Mutations in a nanobody modelled against an Imm33 domain-containing protein

A tyrosine on a β-strand, with a second tyrosine and a helical methionine nearby, marked the binding site on the target, an immunity protein Imm33 domain-containing protein from Burkholderiales. The binder was a nanobody (VHH). Every structure and every statement about binding here came from computation, not measurement.

Target sequence (possibly a single domain): MTSLTCVATEVITTRQKPVGYAYRTAPATPTDSGWRFLSGSESEKYMNQPTHYITCVLADFALEHPDVVPLLDHPAGSAFERADASEAFEAVPLE

Starting nanobody: EVQLVESGGGVVQPGGSLRLSCVASRIPVFGLLMAWYRQTPGNQRDWLATINFRRRKNYADSVKGRFTVSRDNAKNTVYLQMNSLRPEDTALYYCRDIILDYWGQGTLVTVSS

Structure prediction before any mutation:
């Protein structure tokens, strides 16, 4: 089975914060799905630390965060955001 | 696979300006978290500026007001505009993608009279 990967911030993977911002870029490696997931509340200082970015198996990540599953069909160049976990994701432009 | 290539370094007098470029290959720069660092001999690489995927910019105190980071998605390039240069800005300048931890090879800036 192909184990596509994604990257998420440590607050999502370790501290169980919900995803608040998601975007898809081109794959950096053959196994990279291009998906990147953030809580949306990370400070700029937090985001400057490379150790805060965790590579995950996309399928496993989607099991833990089922709210992102409807997003995963969208192509590179897509981005989505929500204010909190009780709201649906809305498409936003990638800049 | 992903490569970052810096350019634009050179020799400039104090008070002068230079613009550095960092061209990314094989991945769009909008998908990267691009930062600039510099290094003098015998020292660690110092963070200078970051531009994120939402074009938010953050700067080290030592360069605020003098340096500006920017991104041109059409050219797949991130820039560092350096103004009011001082001799202590002499260093090897690197770009880096923080998320995937890729580094460029560096471009040398020398500020001397």
């Amino acid at each position: 089975m192909t184990s596509l990967t994604c990257v998420a911030t440590e607050v999502i993977t370790t501290r169980q914060k919900p995803v608040g911002y998601a975007y898809r870029t081109a794959p950096a490696t053959p196994t990279d799905s291009g998906w990147r997931f953030l809580s949306g509340s990370e400070s700029e200082k937090y985001m400057n630390q490379p150790t805060h970015y965790i590579t995950c198996v996309l399928a496993d990540f989607a099991l833990e965060h089922p709210d992102v599953v409807p997003l995963l069909d969208h192509p590179a160049g897509s981005a989505f955001e929500r204010a909190d976990a009780s709201e649906a994701f809305e498409a936003v432009p990638l800049e | 696979e992903v490569q970052l290539v810096e350019s634009g370094g050179g020799v400039v007098q104090p008070g002068g300006s230079l613009r550095l470029s960092c061209v990314a290959s094989r991945i769009p720069v909008f998908g990267l978290l691009m930062a600039w660092y510099r290094q003098t001999p015998g020292n660690q690489r110092d963070w200078l500026a970051t531009i994120n995927f939402r074009r938010r910019k953050n700067y080290a105190d030592s360069v605020k007001g003098r340096f500006t980071v920017s991104r041109d998605n059409a050219k797949n390039t991130v820039y560092l505009q350096m103004n009011s240069l001082r001799p202590e800005d002499t260093a090897l300048y690197y770009c880096r993608d923080i998320i995937l931890d890729y580094w460029g090879q560096g471009t040398l800036v020398t500020v001397s009279s």

Residues were numbered sequentially along each chain, not by an antibody scheme. All mutations were in the binder, and each mutant was built on and compared with the parent, the best design up to that point.

(1) The first mutant was F30Y/I98D. F30 in CDR1 had rested on target G77 and L94, and I98 in CDR3 on target N48, P50 and Y53. Computed binding went down. Y30 met target Y23, T25 and L94, with a backbone hydrogen bond to Y23, but D98 kept only P50. A carboxylate was probably a poor replacement for hydrocarbon against a proline and an aromatic ring.

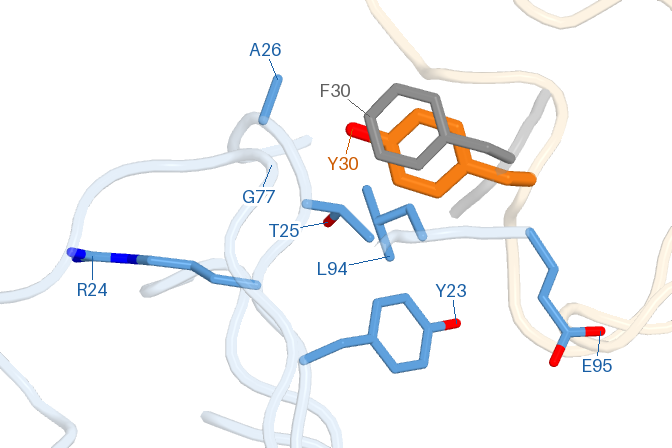
F30Y near target Y23, T25, G77 and L94, with the old side chain gray, the new one orange and target residues blue. Dashes in these pictures mark polar contacts in a single prediction; the discussion ignores those that don't recur across predictions.

(2) F53L/I99T changed a CDR2 phenylalanine that lay across target Y21, Y23, L38 and M47, and a CDR3 isoleucine that lay against target V7 and Y53. The calculation strongly disfavored the pair. L53 reached only Y23, while T99 kept the same partners. Reduced nonpolar coverage with nothing gained elsewhere may have been the cost, and either mutation could have contributed.

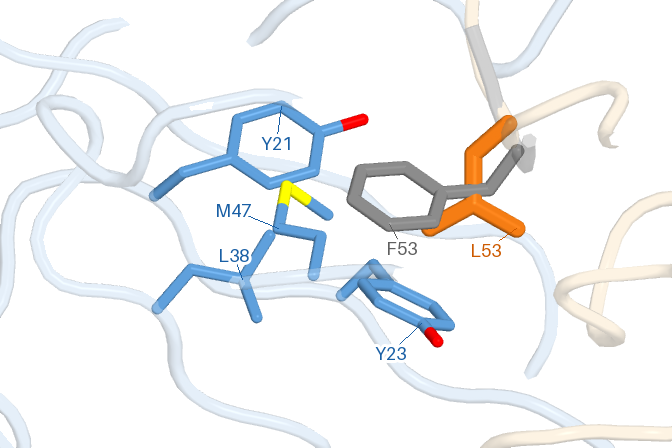
F53L with target Y21, Y23, L38 and M47.

(3) I27V/G31P altered CDR1, where I27 had touched target A28 and the backbone of G31 had hydrogen-bonded to target Y23. This was a much poorer predicted binder. The pose shifted, V27 moved onto target A26, P31 only grazed Y23, and binder T50 lost its hydrogen bond to target N48. Proline restricts the backbone and lacks an amide hydrogen, so it may have distorted the loop.

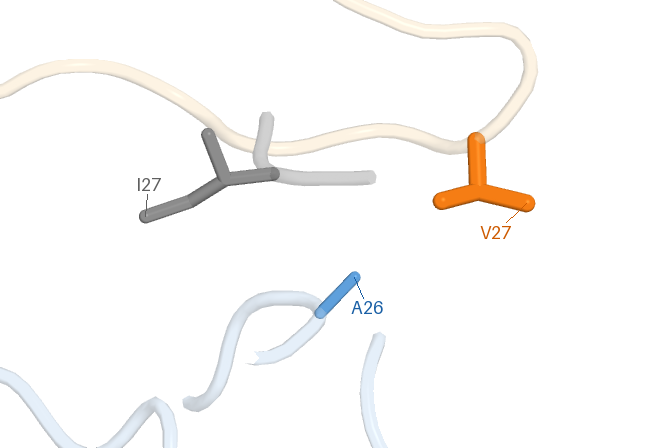
I27V beside target A26, with the old binder superimposed on the new pose.

(4) F30Y/I98V returned to the phenylalanine on target G77 and L94 and the isoleucine on target N48, P50 and Y53. It was computed to be unfavorable. Y30 lay on target T25 and L94, binder G31 lost its bond to Y23, and V98 held only P50. Valine kept the nonpolar character, which suggested that reach mattered at position 98, although F30Y could equally have explained both this mutant and the first.

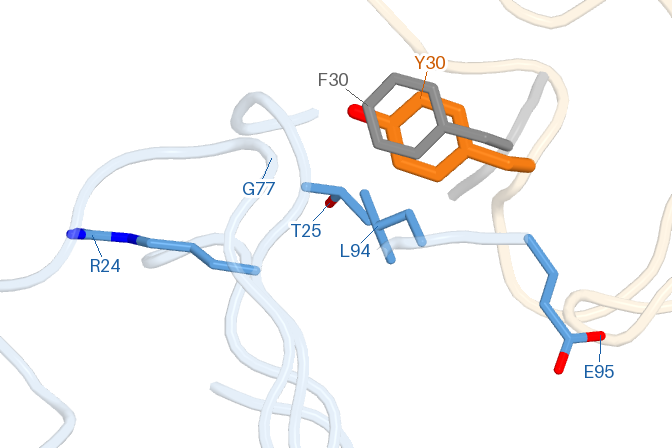
F30Y among target T25, G77, L94 and E95.

(5) In I27Y/R55L, the original I27 had contacted target A28, while R55 in CDR2 had lain along target E95 and hydrogen-bonded to its backbone. The mutant was disfavored by the calculation. Y27 found no stable partner, and L55 still touched E95 but could not donate a side-chain hydrogen bond. These losses apparently outweighed a new bond from binder N58 to target E44.

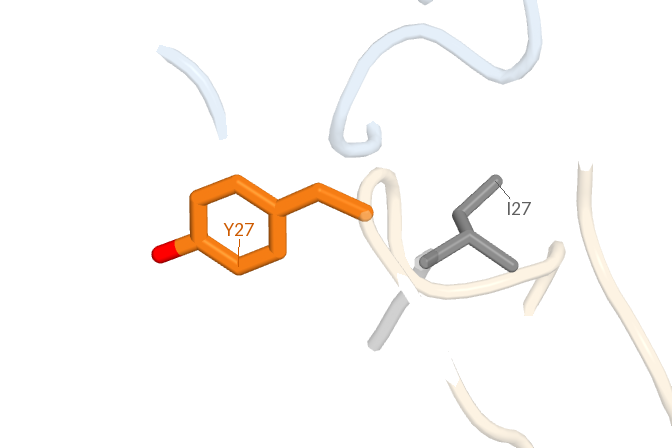
I27Y, with the old binder superimposed on the new pose and no target residue near enough to draw.

(6) F53W/R96W placed tryptophan at the CDR2 position facing target Y21, Y23, L38 and M47, and at a CDR3 position that had only brushed target P50. Computed binding fell sharply. The complex could not be modelled reliably, so no new contacts could be assigned. Crowding by either large ring was possible but was not shown.

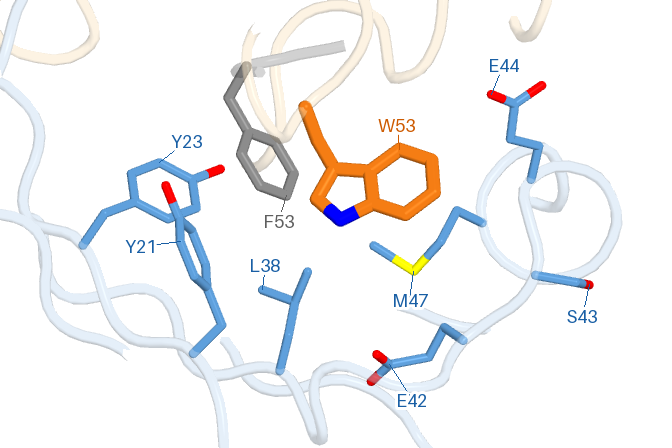
F53W with target Y21, Y23, L38, E44 and M47.

(7) T50R/L100F replaced a CDR2 threonine hydrogen-bonded to target N48 and a CDR3 leucine at the margin of target A28 and R36. The result was computed to be highly unfavorable. Yet R50 kept the N48 bond and formed a salt bridge with target E44, and F100 packed against target V7, A28 and R36. The contacts did not explain the decline.

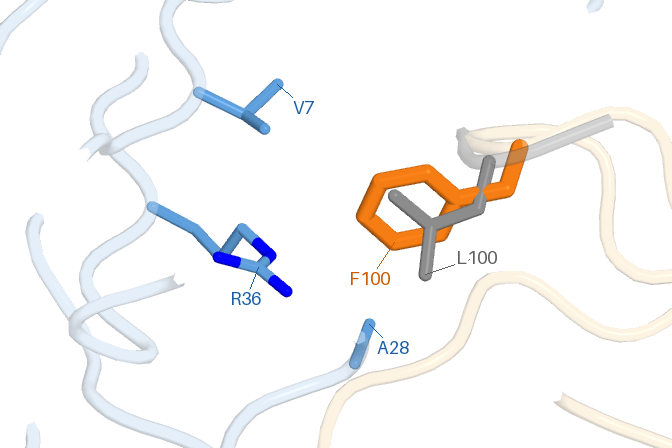
L100F with target V7, A28 and R36.

(8) N58D/L100S changed the CDR2 asparagine resting on target E44 and the leucine that skimmed target A28 and R36. It was a poorer predicted binder. D58 stayed against E44 and S100 had no lasting contact. Placing one carboxylate beside another was a plausible penalty, even though binder R56 gained a salt bridge to E44.

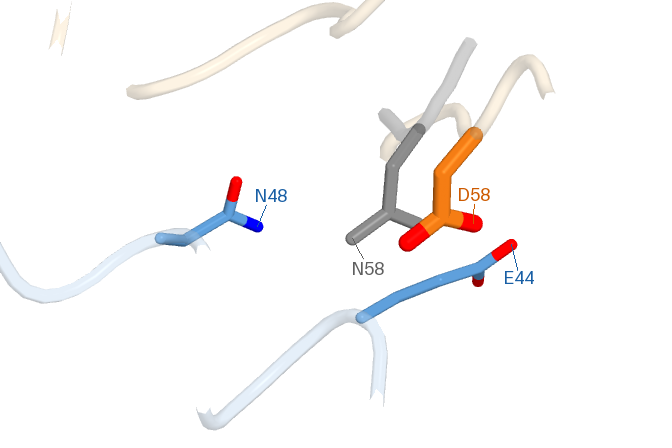
N58D with target E44 and N48.

(9) F30L/L100F exchanged residue types between position 30, on target G77 and L94, and position 100, loosely beside target A28 and R36. Computed binding decreased. L30 met target Y23 and L94, and F100 met target A28, T29 and R36. The binder, however, lost the G31 bond to Y23 and both the T50 bond and the I98 packing at target N48. The added nonpolar contact seemed not to repay these losses.

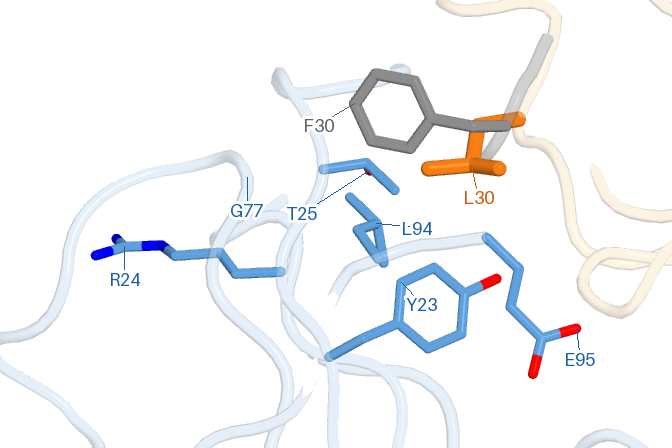
F30L among target Y23, T25, G77 and L94.

(10) F53D/I99L altered the residues covering target Y21, Y23, L38 and M47 and target V7 and Y53, respectively. The calculation disfavored it by a wide margin. No dependable binding geometry emerged. Burying an aspartate against a largely nonpolar patch would be costly, but its effect could not be separated from the change in branching at position 99.

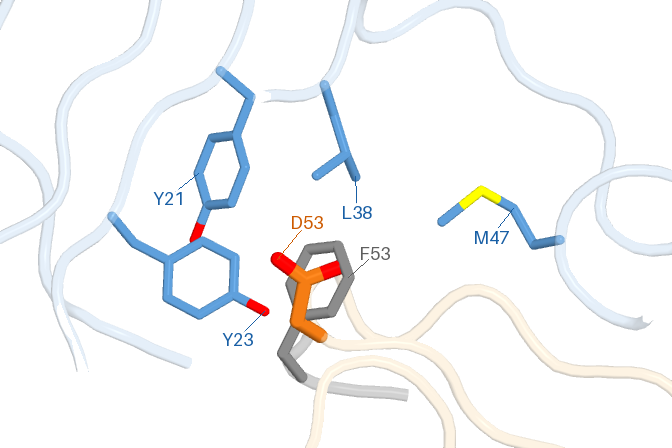
F53D with target Y21, Y23, L38 and M47.

(11) F30M/M34I combined a change at the residue on target G77 and L94 with one at a CDR1 position that had no steady contact with the target. Computed binding went up, and this mutant became the parent. M30 retained L94, I34 remained outside the interface, and binder N58 gained hydrogen bonds to target E44 and N48. The benefit may have been indirect, through a small reseating of the loops, and could not be assigned to either mutation.

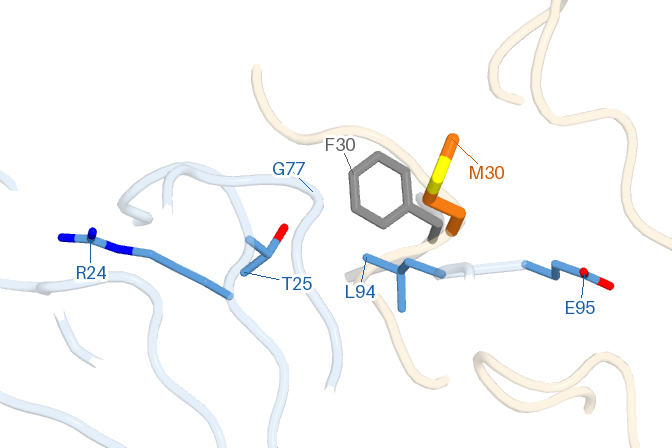
F30M among target T25, G77, L94 and E95.

(12) P28R/I98V was made on this new parent, in which P28 in CDR1 lightly touched target T25 and A26, and I98 covered target N48, P50 and Y53. It proved a far poorer predicted binder. R28 made no persistent contact, and V98 kept N48 and P50 but fell short of Y53. Every replacement of I98 had lost that tyrosine and lowered computed binding, though removing the proline may also have loosened CDR1.

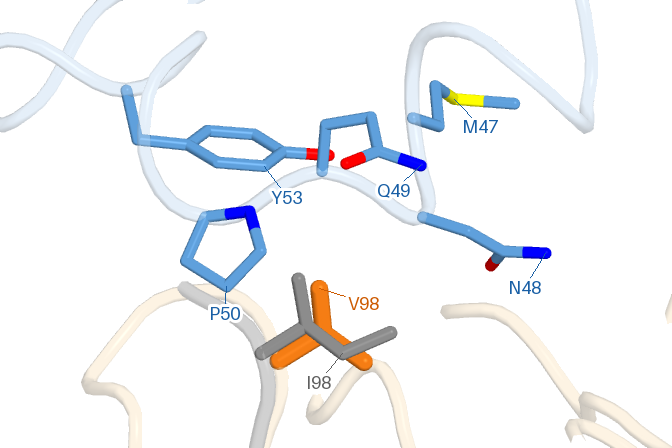
I98V with target M47, N48, P50 and Y53.

(13) G31E/L100F enlarged two residues that made only glancing contact, G31 with target Y23 and T25, and L100 with target V7, A28 and R36. Computed binding was essentially unchanged, and the parent was retained. E31 lay against target T25 and L94 and hydrogen-bonded to the backbone of target A26, while F100 packed more fully on its neighbors. The extra contact brought no net gain, perhaps because desolvation or strain offset it.

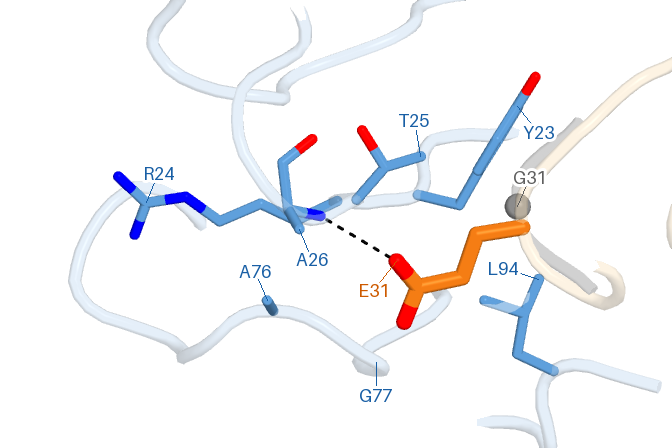
G31E with target Y23, T25, A26 and L94.

(14) L32S/L33N made two adjacent CDR1 leucines polar. L32 had had no regular partner, and L33 had leaned on target M47. The calculation favored this mutant, which became the parent. S32 remained free of the target, but N33 hydrogen-bonded to the M47 backbone and to target Y53, and binder N73 regained a bond to the backbone of target E95. The small amide probably suited the polar groups bordering the methionine, although a contribution from S32 was not excluded.

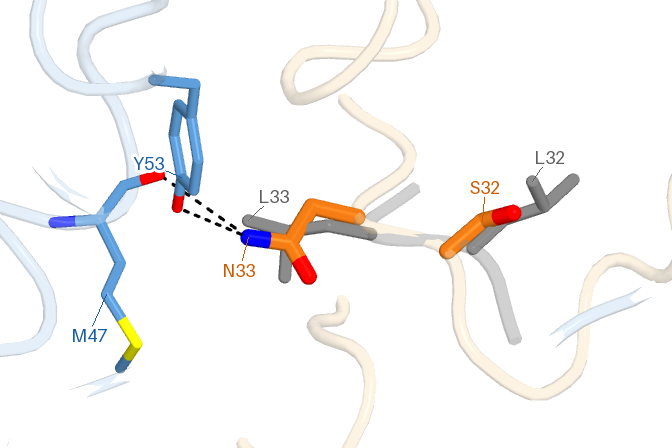
L33N and L32S with target M47 and Y53.

(15) M30N/F53V replaced the methionine then lying on target L94 and E95 and the phenylalanine spanning target Y21, Y23, L38 and M47. It was a better predicted binder and was carried forward. N30 touched only E95 and V53 only Y23, but binder N52 now packed on M47 and binder R54 hydrogen-bonded to the backbone of target G40. A compact residue may have let CDR2 settle closer. Leucine in mutant 2 had also kept only Y23, without these gains, so the difference could have lain in side-chain shape, the accompanying mutation or the changed parent.

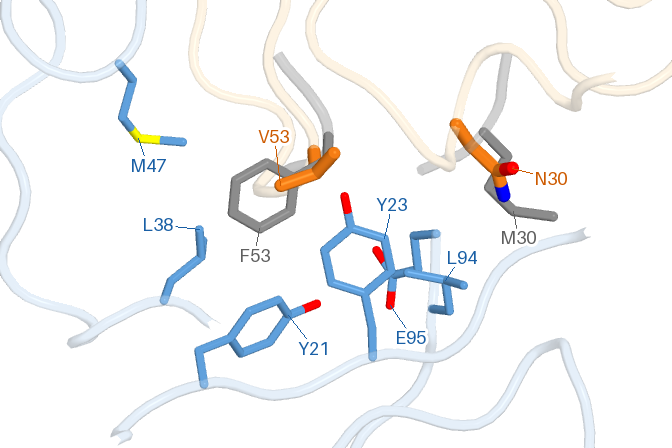
F53V and M30N with target Y21, Y23, L38, M47, L94 and E95.

(16) N33Y/N58R replaced two asparagines. N33 had bonded to the target M47 backbone and to target Y53, and N58 had rested on target E44 and bonded to target N48. Computed binding dropped steeply. Y33 merely packed on M47 and R58 on E44, with those hydrogen bonds gone. Binder N52 also left M47, and binder R54 lost its bond to G40. The bulkier side chains probably disrupted a close polar fit along the target helix.

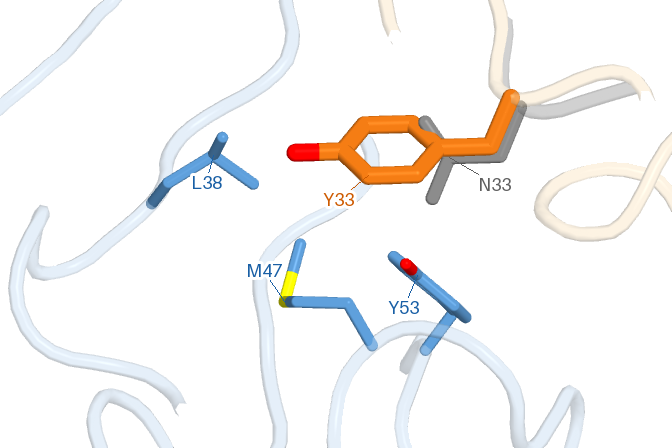
N33Y with target L38, M47 and Y53.

Mutant 15 was the best design overall. It carried F30N/L32S/L33N/M34I/F53V relative to the start and was a far better predicted binder, with a confidently modelled interface.

Final nanobody: EVQLVESGGGVVQPGGSLRLSCVASRIPVNGSNIAWYRQTPGNQRDWLATINVRRRKNYADSVKGRFTVSRDNAKNTVYLQMNSLRPEDTALYYCRDIILDYWGQGTLVTVSS

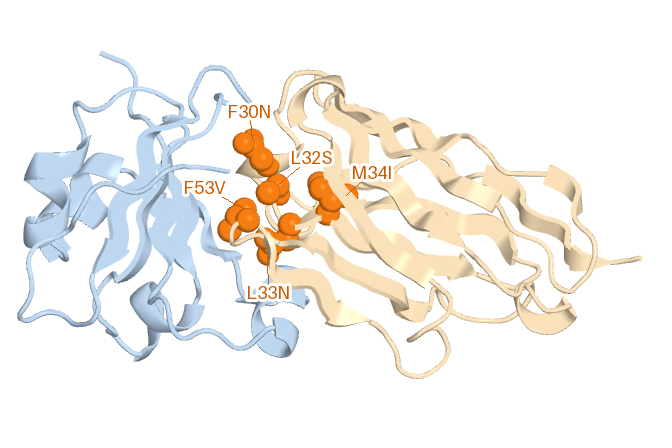
The final complex, with the target pale blue, the binder pale orange and side chains that differ from the start shown as orange spheres.

Although all mutations were made in pairs, the predictions consistently favored small polar side chains along the target helix: N33 for the M47 backbone and target Y53, and T50 and N58 for target N48. They favored keeping isoleucine at binder positions 98 and 99, over target P50, Y53 and V7. Binder R54 served target Y21, G40 and E81, while R55, R71 and N73 engaged the side chain or backbone of target E95. Target Y23 was met by the G31 backbone and a compact nonpolar V53, and in the final setting neither position 53 nor position 30 needed an aromatic ring. The predictions disfavored mutants with acidic residues at positions 53, 58 or 98, proline at 31, or bulky replacements at 33, 50, 53 or 58, and extra packing at position 100 brought no evident benefit.